User: The target is a DUF4232 domain-containing protein from Streptomyces.

Target sequence: TTEGRGRPPCRPANHLAKITEAPHSAGHHHYRVTLTAPRGYASCTLAGSPVDVRFSRDGKDSGLRAGRYGKQGHKVVLKYGHPVHFDIQVPTDARQVRADEVGFTLRAPGGEIPGTSFADGKLRVARGTLVGPVRAG

Starting nanobody: QVQLQESGGGLVQPGGSLRLSCAASGTDFSLNAMGWYRQAPGKERELVASITAFGLARYAESVEGRFTISRDNVKNTLYLQMNSLKPEDTAMYYCRDRGTNSWGQGTQVTVSS

Backbone model:
């Protein structure tokens, strides 16, 4: 059955991650981290918001860490042609720090996935930054 | 202790090619994402290309189509093949192991007529 031989949790080696700017709202800047699976890789599962989220510029850790928001229990499937994403919400009322890299630990229904994932792209972050759960699309 | 040693830089004419190498030791190279970065005088360091442990590559727009990142997990070596070099590619090139956040000392690439 799929339960006994179900999809494995996603691993950092099995995806690419890119940061893009998303439409901003009053009070927050928004960014999207999109995860894509390569052709030929088996589908895999993720659930909830990443943890141990850190922001770097030129390889230097900013010291800022993100918290989480949203429902943490929804399972999603990453496979070729079917990307997934999580969003980053950054308060606009705090000091902004430039970053070009987000490091994070992904989660699956069984818990944290070993290994660090990285997304590349320019963003500005601040104390109080939150990351949302992984969603399809 | 993780050590990264770049080599292969040098002086080359516009349109030429160079192949950079980065030998890694003291790490589980096959498990880590790797990257090549460059820094020109007076500019911020920028990501040129990155590669996952399974060999999935991503490139800066300025080099896509001209540069190819690759890795040899048996030899613990990261490569950057640079073709169709332009003067704006002149920079110090650095190898980075993203899993350990380790950097090499850099290798200079100079493109001038």

Reply: All structures and outcomes here are computed rather than measured, so real binding may differ.

User: Numbering each chain sequentially, what does F54E do in the binder's CDR2?

Reply: Predicted affinity is about the same, so the starting design remains the incumbent. Binder F54 rests against target A13 and Y41. The glutamate keeps A13, gives up Y41 and forms a salt bridge with target R11. The new charge pair may roughly repay the lost aromatic contact.

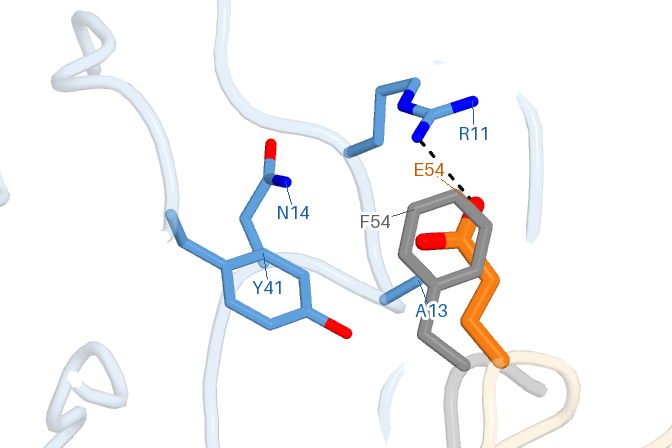
F54E beside target R11, A13, N14 and Y41, with the old side chain in gray, the new one in orange and target residues in blue. Only one of the repeated predictions is pictured each time, with dashes for its possible hydrogen bonds; the text goes by what most predictions agree on, which may be fewer bonds.

User: What about R98Y in CDR3?

Reply: This variant scores far below the incumbent. Binder R98 forms salt bridges with target E101 and D120 while lying against F118, all on the target's strands. With tyrosine, the nanobody has no reliable predicted placement. A ring could in principle suit F118, but it brings no positive charge for the acidic residues, which is a likely part of the problem.

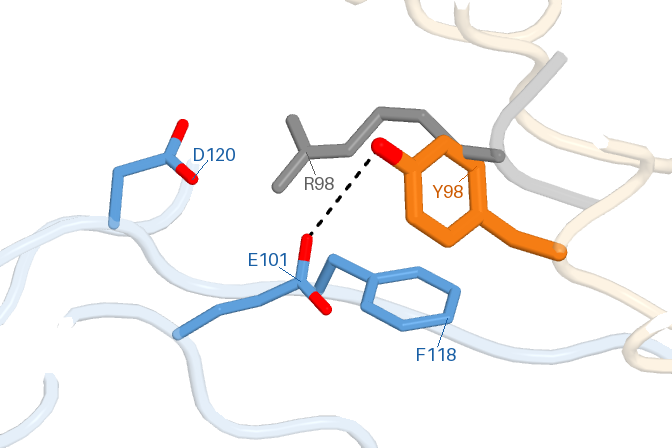
Binder R98Y with target E101, F118 and D120.

User: How does R98N fare?

Reply: The predicted effect is strongly negative, and the binding arrangement becomes uncertain. Asparagine can form hydrogen bonds, but it is short and neutral. It probably cannot span target E101 and D120 or cover F118 as arginine does.

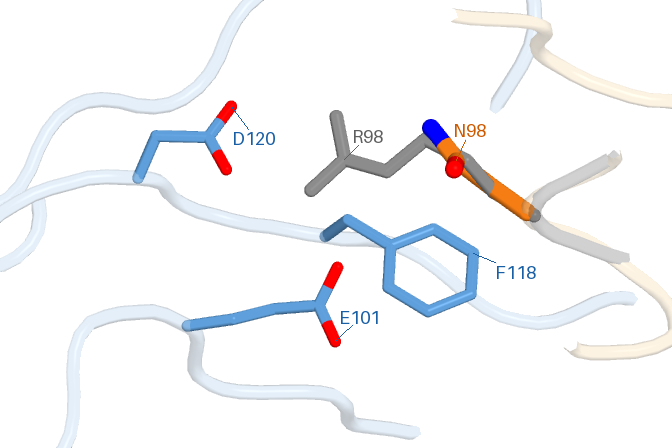
The R98N variant superimposed on the incumbent's pose, with target E101, F118 and D120.

User: And R98K?

Reply: Predicted affinity is lower, though the drop is smaller than with tyrosine or asparagine. The complex is again too uncertain to assign new contacts. Keeping a positive charge near target E101 and D120 plausibly softens the loss, while lysine lacks the broad, flat guanidinium group that lets arginine donate hydrogen bonds in several directions.

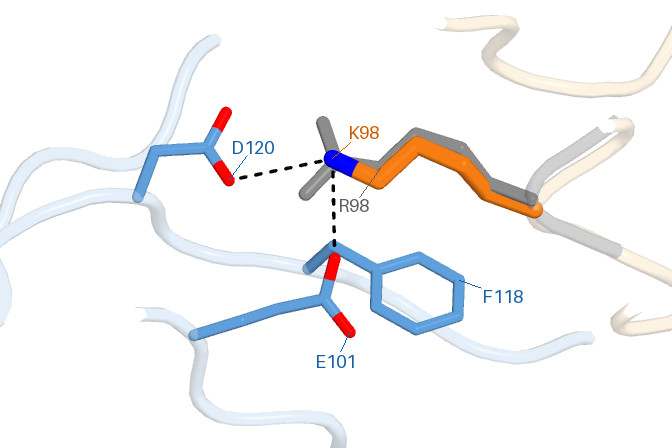
Binder R98K near target E101, F118 and D120.

User: What happens with R96Y, also in CDR3?

Reply: It scores far below the incumbent. Binder R96 pairs with target E101, the same glutamate that binder R98 reaches, and the tyrosine variant cannot be placed on the target with confidence. This suggests that the neighboring arginine cannot make up for the loss of R96.

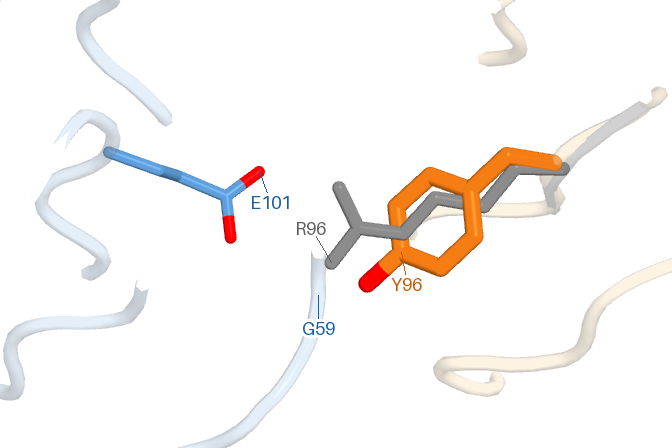
The R96Y variant overlaid on the incumbent's pose, with target G59 and E101.

User: What does A53G+R58K+R98Y give?

Reply: Predicted affinity is much lower. In the incumbent, binder A53 has no lasting target contact, and binder R58 lies against the similarly charged target K18. The variant yields no dependable pose for comparison. R98Y is very damaging alone and could account for the result, so little can be inferred about the other replacements except that they do not rescue it.

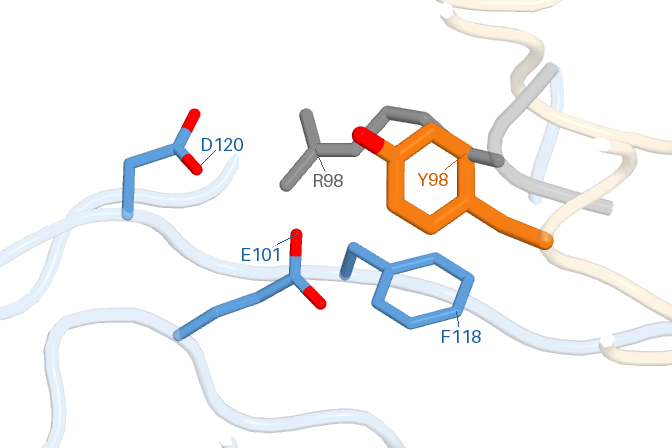
R98Y from the combined variant, with target E101, F118 and D120.

User: How about L31I+F54I+L56F?

Reply: The variant scores about level with the incumbent and is not carried forward. Binder position 31, in CDR1, makes no consistent target contact with either side chain. In CDR2, I54 meets target A13 and Y41 as F54 does, and F56 takes over the contacts of L56 with target L16 and P38. These loop-rich patches appear to accept more than one hydrophobic shape.

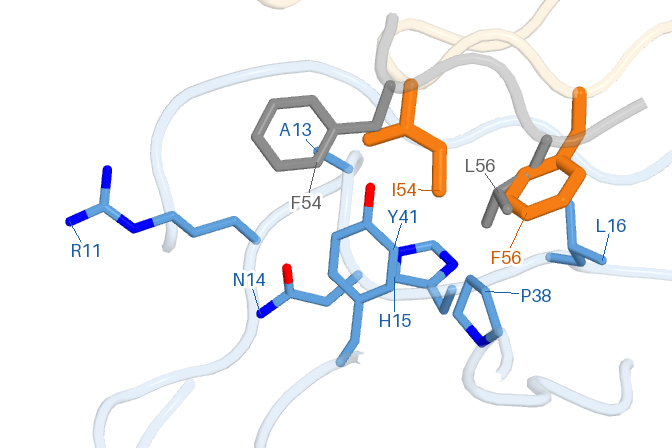
L56F and F54I among target residues including A13, L16, P38 and Y41.

User: Where does A53S+R58T+R98G land?

Reply: It scores far below the incumbent, with a placement too uncertain to show new contacts. Binder A53 has no regular target contact to lose, and R58T removes a positive charge from beside target K18. Glycine at binder position 98 leaves no side chain to pair with target E101 and D120 or to cover F118. That is the likeliest cause, given how the single replacements of R98 fare, although this variant does not separate the three changes.

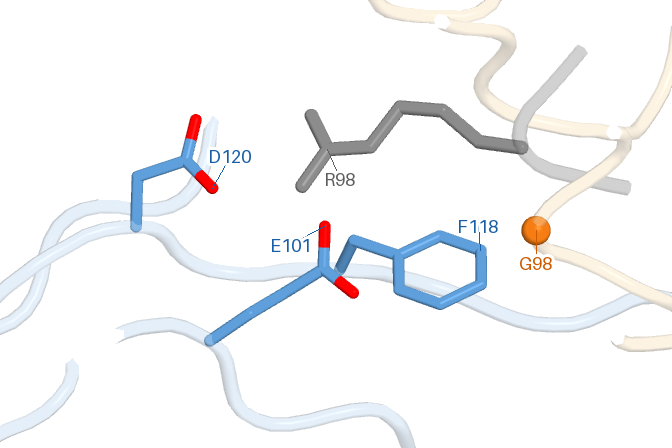
Binder R98G with target E101, F118 and D120.

User: And A53G+F54I+L56F?

Reply: The predicted effect is positive, and this variant becomes the incumbent. Binder I54 retains target A13 and Y41, while F56 now touches H15 and A37 as well as L16 and P38. Elsewhere, binder framework residue R45 gains a salt bridge with target D58.

Binder G53, like the alanine before it, has no persistent target contact. Since F54I+L56F gives no gain alongside L31I, glycine may be letting CDR2 adjust so that the F56 ring settles more fully. That remains an inference, because the two variants also differ at position 31 and A53G is not tested alone.

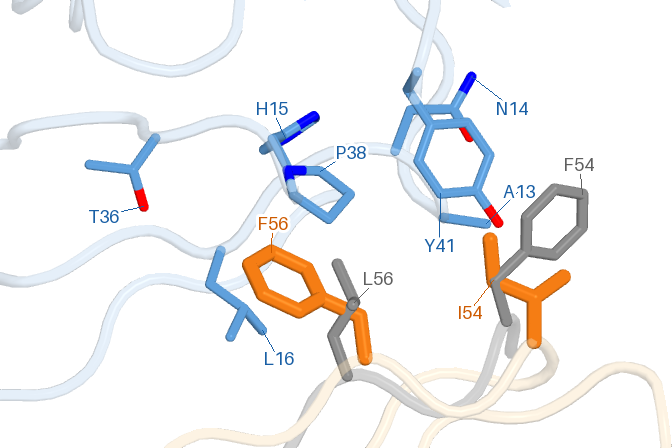
L56F and F54I with target residues including A13, H15, L16, P38 and Y41.

User: From that incumbent, what does R58Q+R98K+N101R do?

Reply: It scores below the incumbent. Binder Q58 keeps the contact R58 now makes with target L16, but no longer touches K18. Binder K98 preserves the salt bridges to target E101 and D120 and the contact with F118. Binder R101 leans on F118 too, giving up the hydrogen bond from N101 to the backbone of target G59, and binder I54 loses target A13.

The lysine is a reasonable suspect, given its effect alone, but the lost hydrogen bond and packing may also matter. Retaining the same salt bridge partners does not guarantee an equally favorable prediction.

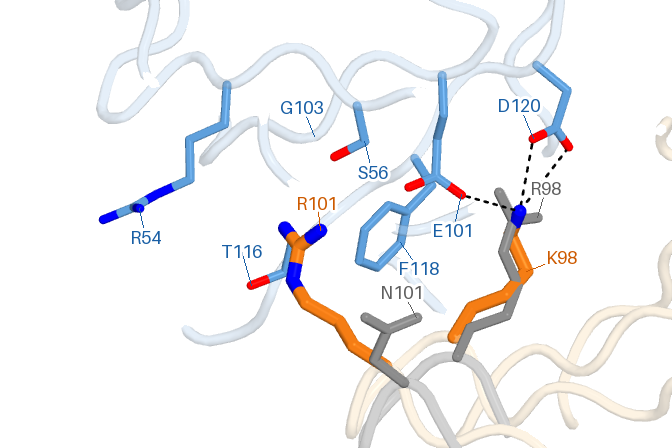
Binder R98K and N101R with target residues including E101, T116, F118 and D120.

User: What is the outcome of I54W+R58Y+N101Q?

Reply: Predicted affinity is lower. Binder W54 keeps target Y41 but trades A13 for P38, and Y58 lies against target D120 instead of L16 and K18. Binder Q101 only grazes target F118, without the hydrogen bond to G59. The salt bridges from binder E44 to target R98 and from binder R45 to target D58 also disappear, as does the contact of binder T52 with target A13. Such scattered losses suggest that the bulky rings shift the whole nanobody, though no single replacement can be blamed.

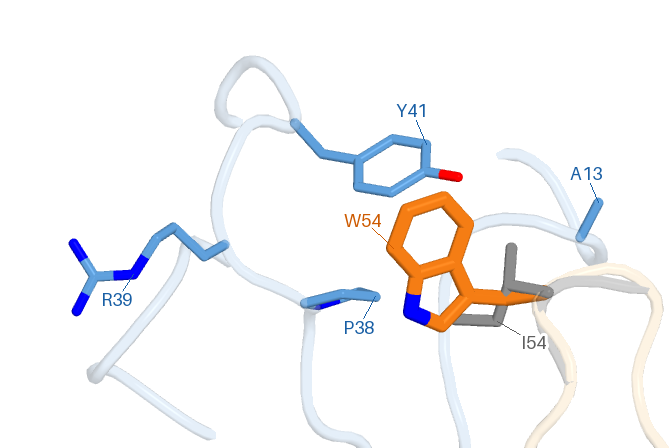
I54W with target A13, P38, R39 and Y41, the incumbent superimposed on the variant's pose.

User: What about R98F?

Reply: The predicted effect is strongly negative, leaving no trustworthy pose. Phenylalanine might suit target F118, but it cannot replace the salt bridges from binder R98 to target E101 and D120. As with tyrosine, a ring seems a poor substitute for charge here.

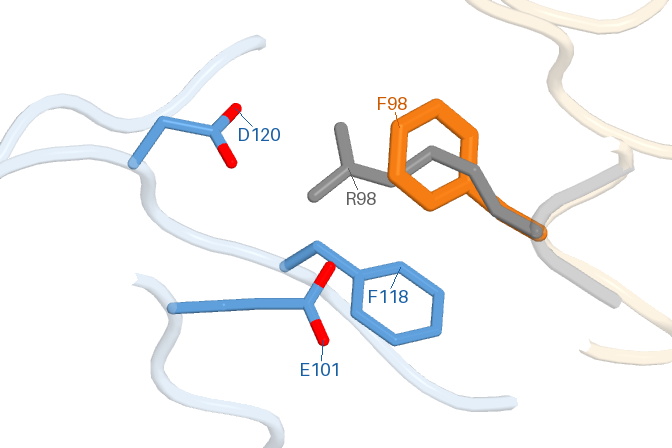
The R98F variant placed on the incumbent's pose, with target E101, F118 and D120.

User: How does R58N compare?

Reply: It scores above the incumbent and takes its place. Binder R58 touches target L16 and K18, bringing its positive charge close to that of the lysine. N58 stays against L16 and forms a hydrogen bond with K18, so the gain probably comes from exchanging repulsion for a well-placed polar contact. Glutamine and tyrosine also remove the charge, but neither makes this bond, and, as with threonine, their accompanying replacements obscure their own effects.

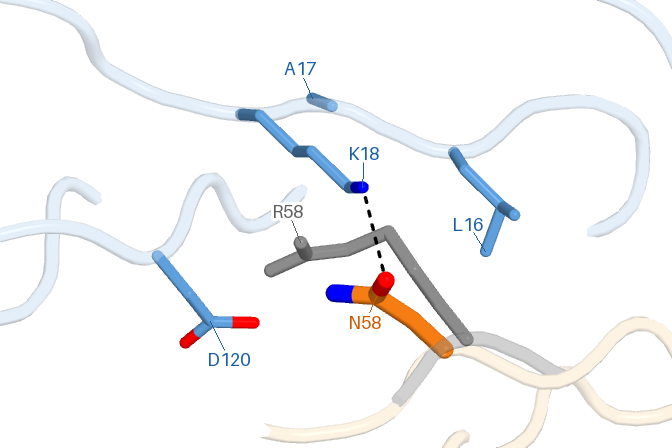
R58N beside target L16, A17, K18 and D120.

User: What does A33P do in CDR1?

Reply: Predicted affinity is higher, making this the new incumbent. Binder A33 has no stable contact with the target, whereas P33 rests against target F118, the ring that binder R98 also touches. Proline often sits well against aromatic faces, and that added packing is a plausible cause. Its restricted backbone could also help hold the loop in shape.

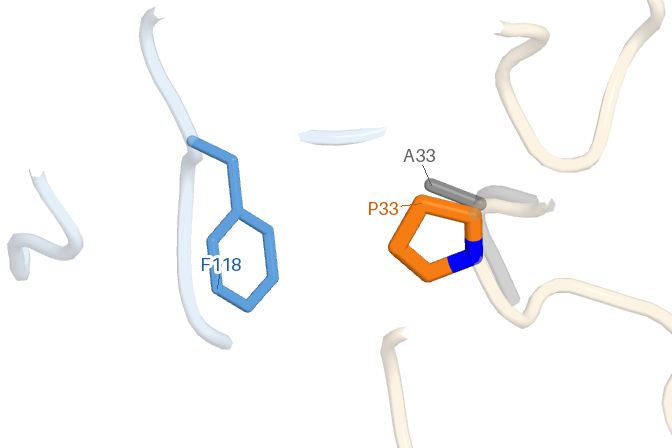
A33P next to target F118.

User: And T52Y in CDR2?

Reply: This variant scores far below the incumbent and is set aside. Binder T52 sits against target A13 and forms a hydrogen bond with its backbone. Tyrosine loses that attachment and reaches target L16 instead. Nearby, binder I54 loses target A13 and N14, and binder F56 loses target A37. The larger side chain probably pushes CDR2 away from a surface that threonine fits closely.

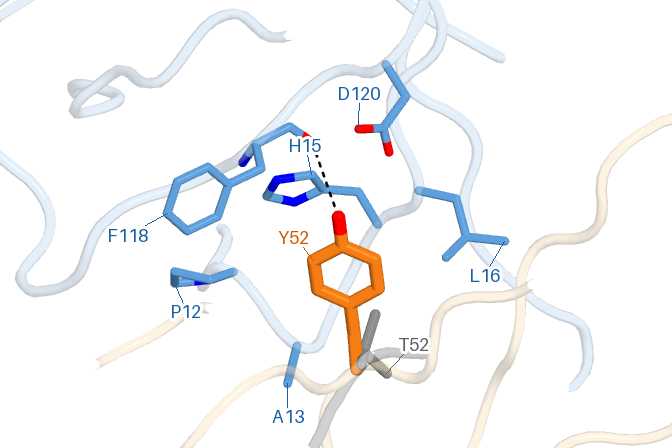
T52Y with target P12, A13, H15, L16, F118 and D120.

User: Which design is best overall?

Reply: The design carrying A33P+A53G+F54I+L56F+R58N, whose predicted affinity is much higher than that of the starting nanobody. Its interface is modelled with confidence.

Final sequence: QVQLQESGGGLVQPGGSLRLSCAASGTDFSLNPMGWYRQAPGKERELVASITGIGFANYAESVEGRFTISRDNVKNTLYLQMNSLKPEDTAMYYCRDRGTNSWGQGTQVTVSS

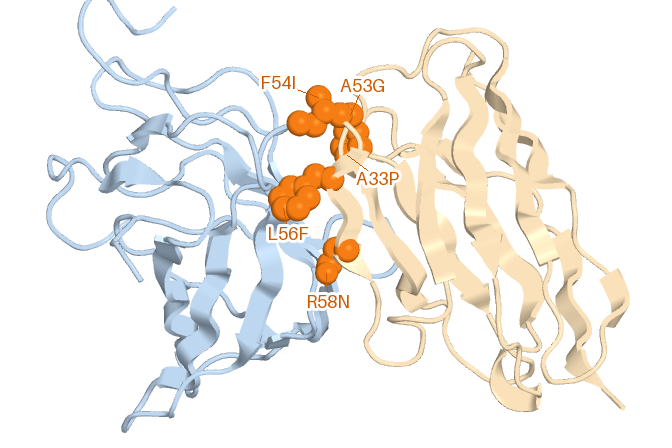
The whole final complex, with the target in pale blue, the binder in pale orange and side chains that differ from the start as orange spheres.

User: What does this target want from a binder?

Reply: Above all, the predictions favor arginines at binder positions 96 and 98, with R96 facing target E101 and R98 engaging E101, D120 and F118. Proline at binder position 33 adds packing on that same ring.

In CDR2, they favor a small hydrogen-bonding threonine at 52 against target A13, and G53, I54 and F56 as a set, with the hydrophobic side chains covering target A13 through L16, A37, P38 and Y41. At binder position 58, neutral asparagine suits target K18 better than arginine does.

The modelled interface also includes contacts whose individual contributions are untested. Binder E44 pairs with target R57 and R98, binder R45 with target D58, binder L47 rests on target D120, and binder N101 bonds to the backbone of target G59.

The predictions argue against removing either CDR3 arginine, even for lysine at 98, against a bulky ring at 52, and against leaving a positive charge beside target K18.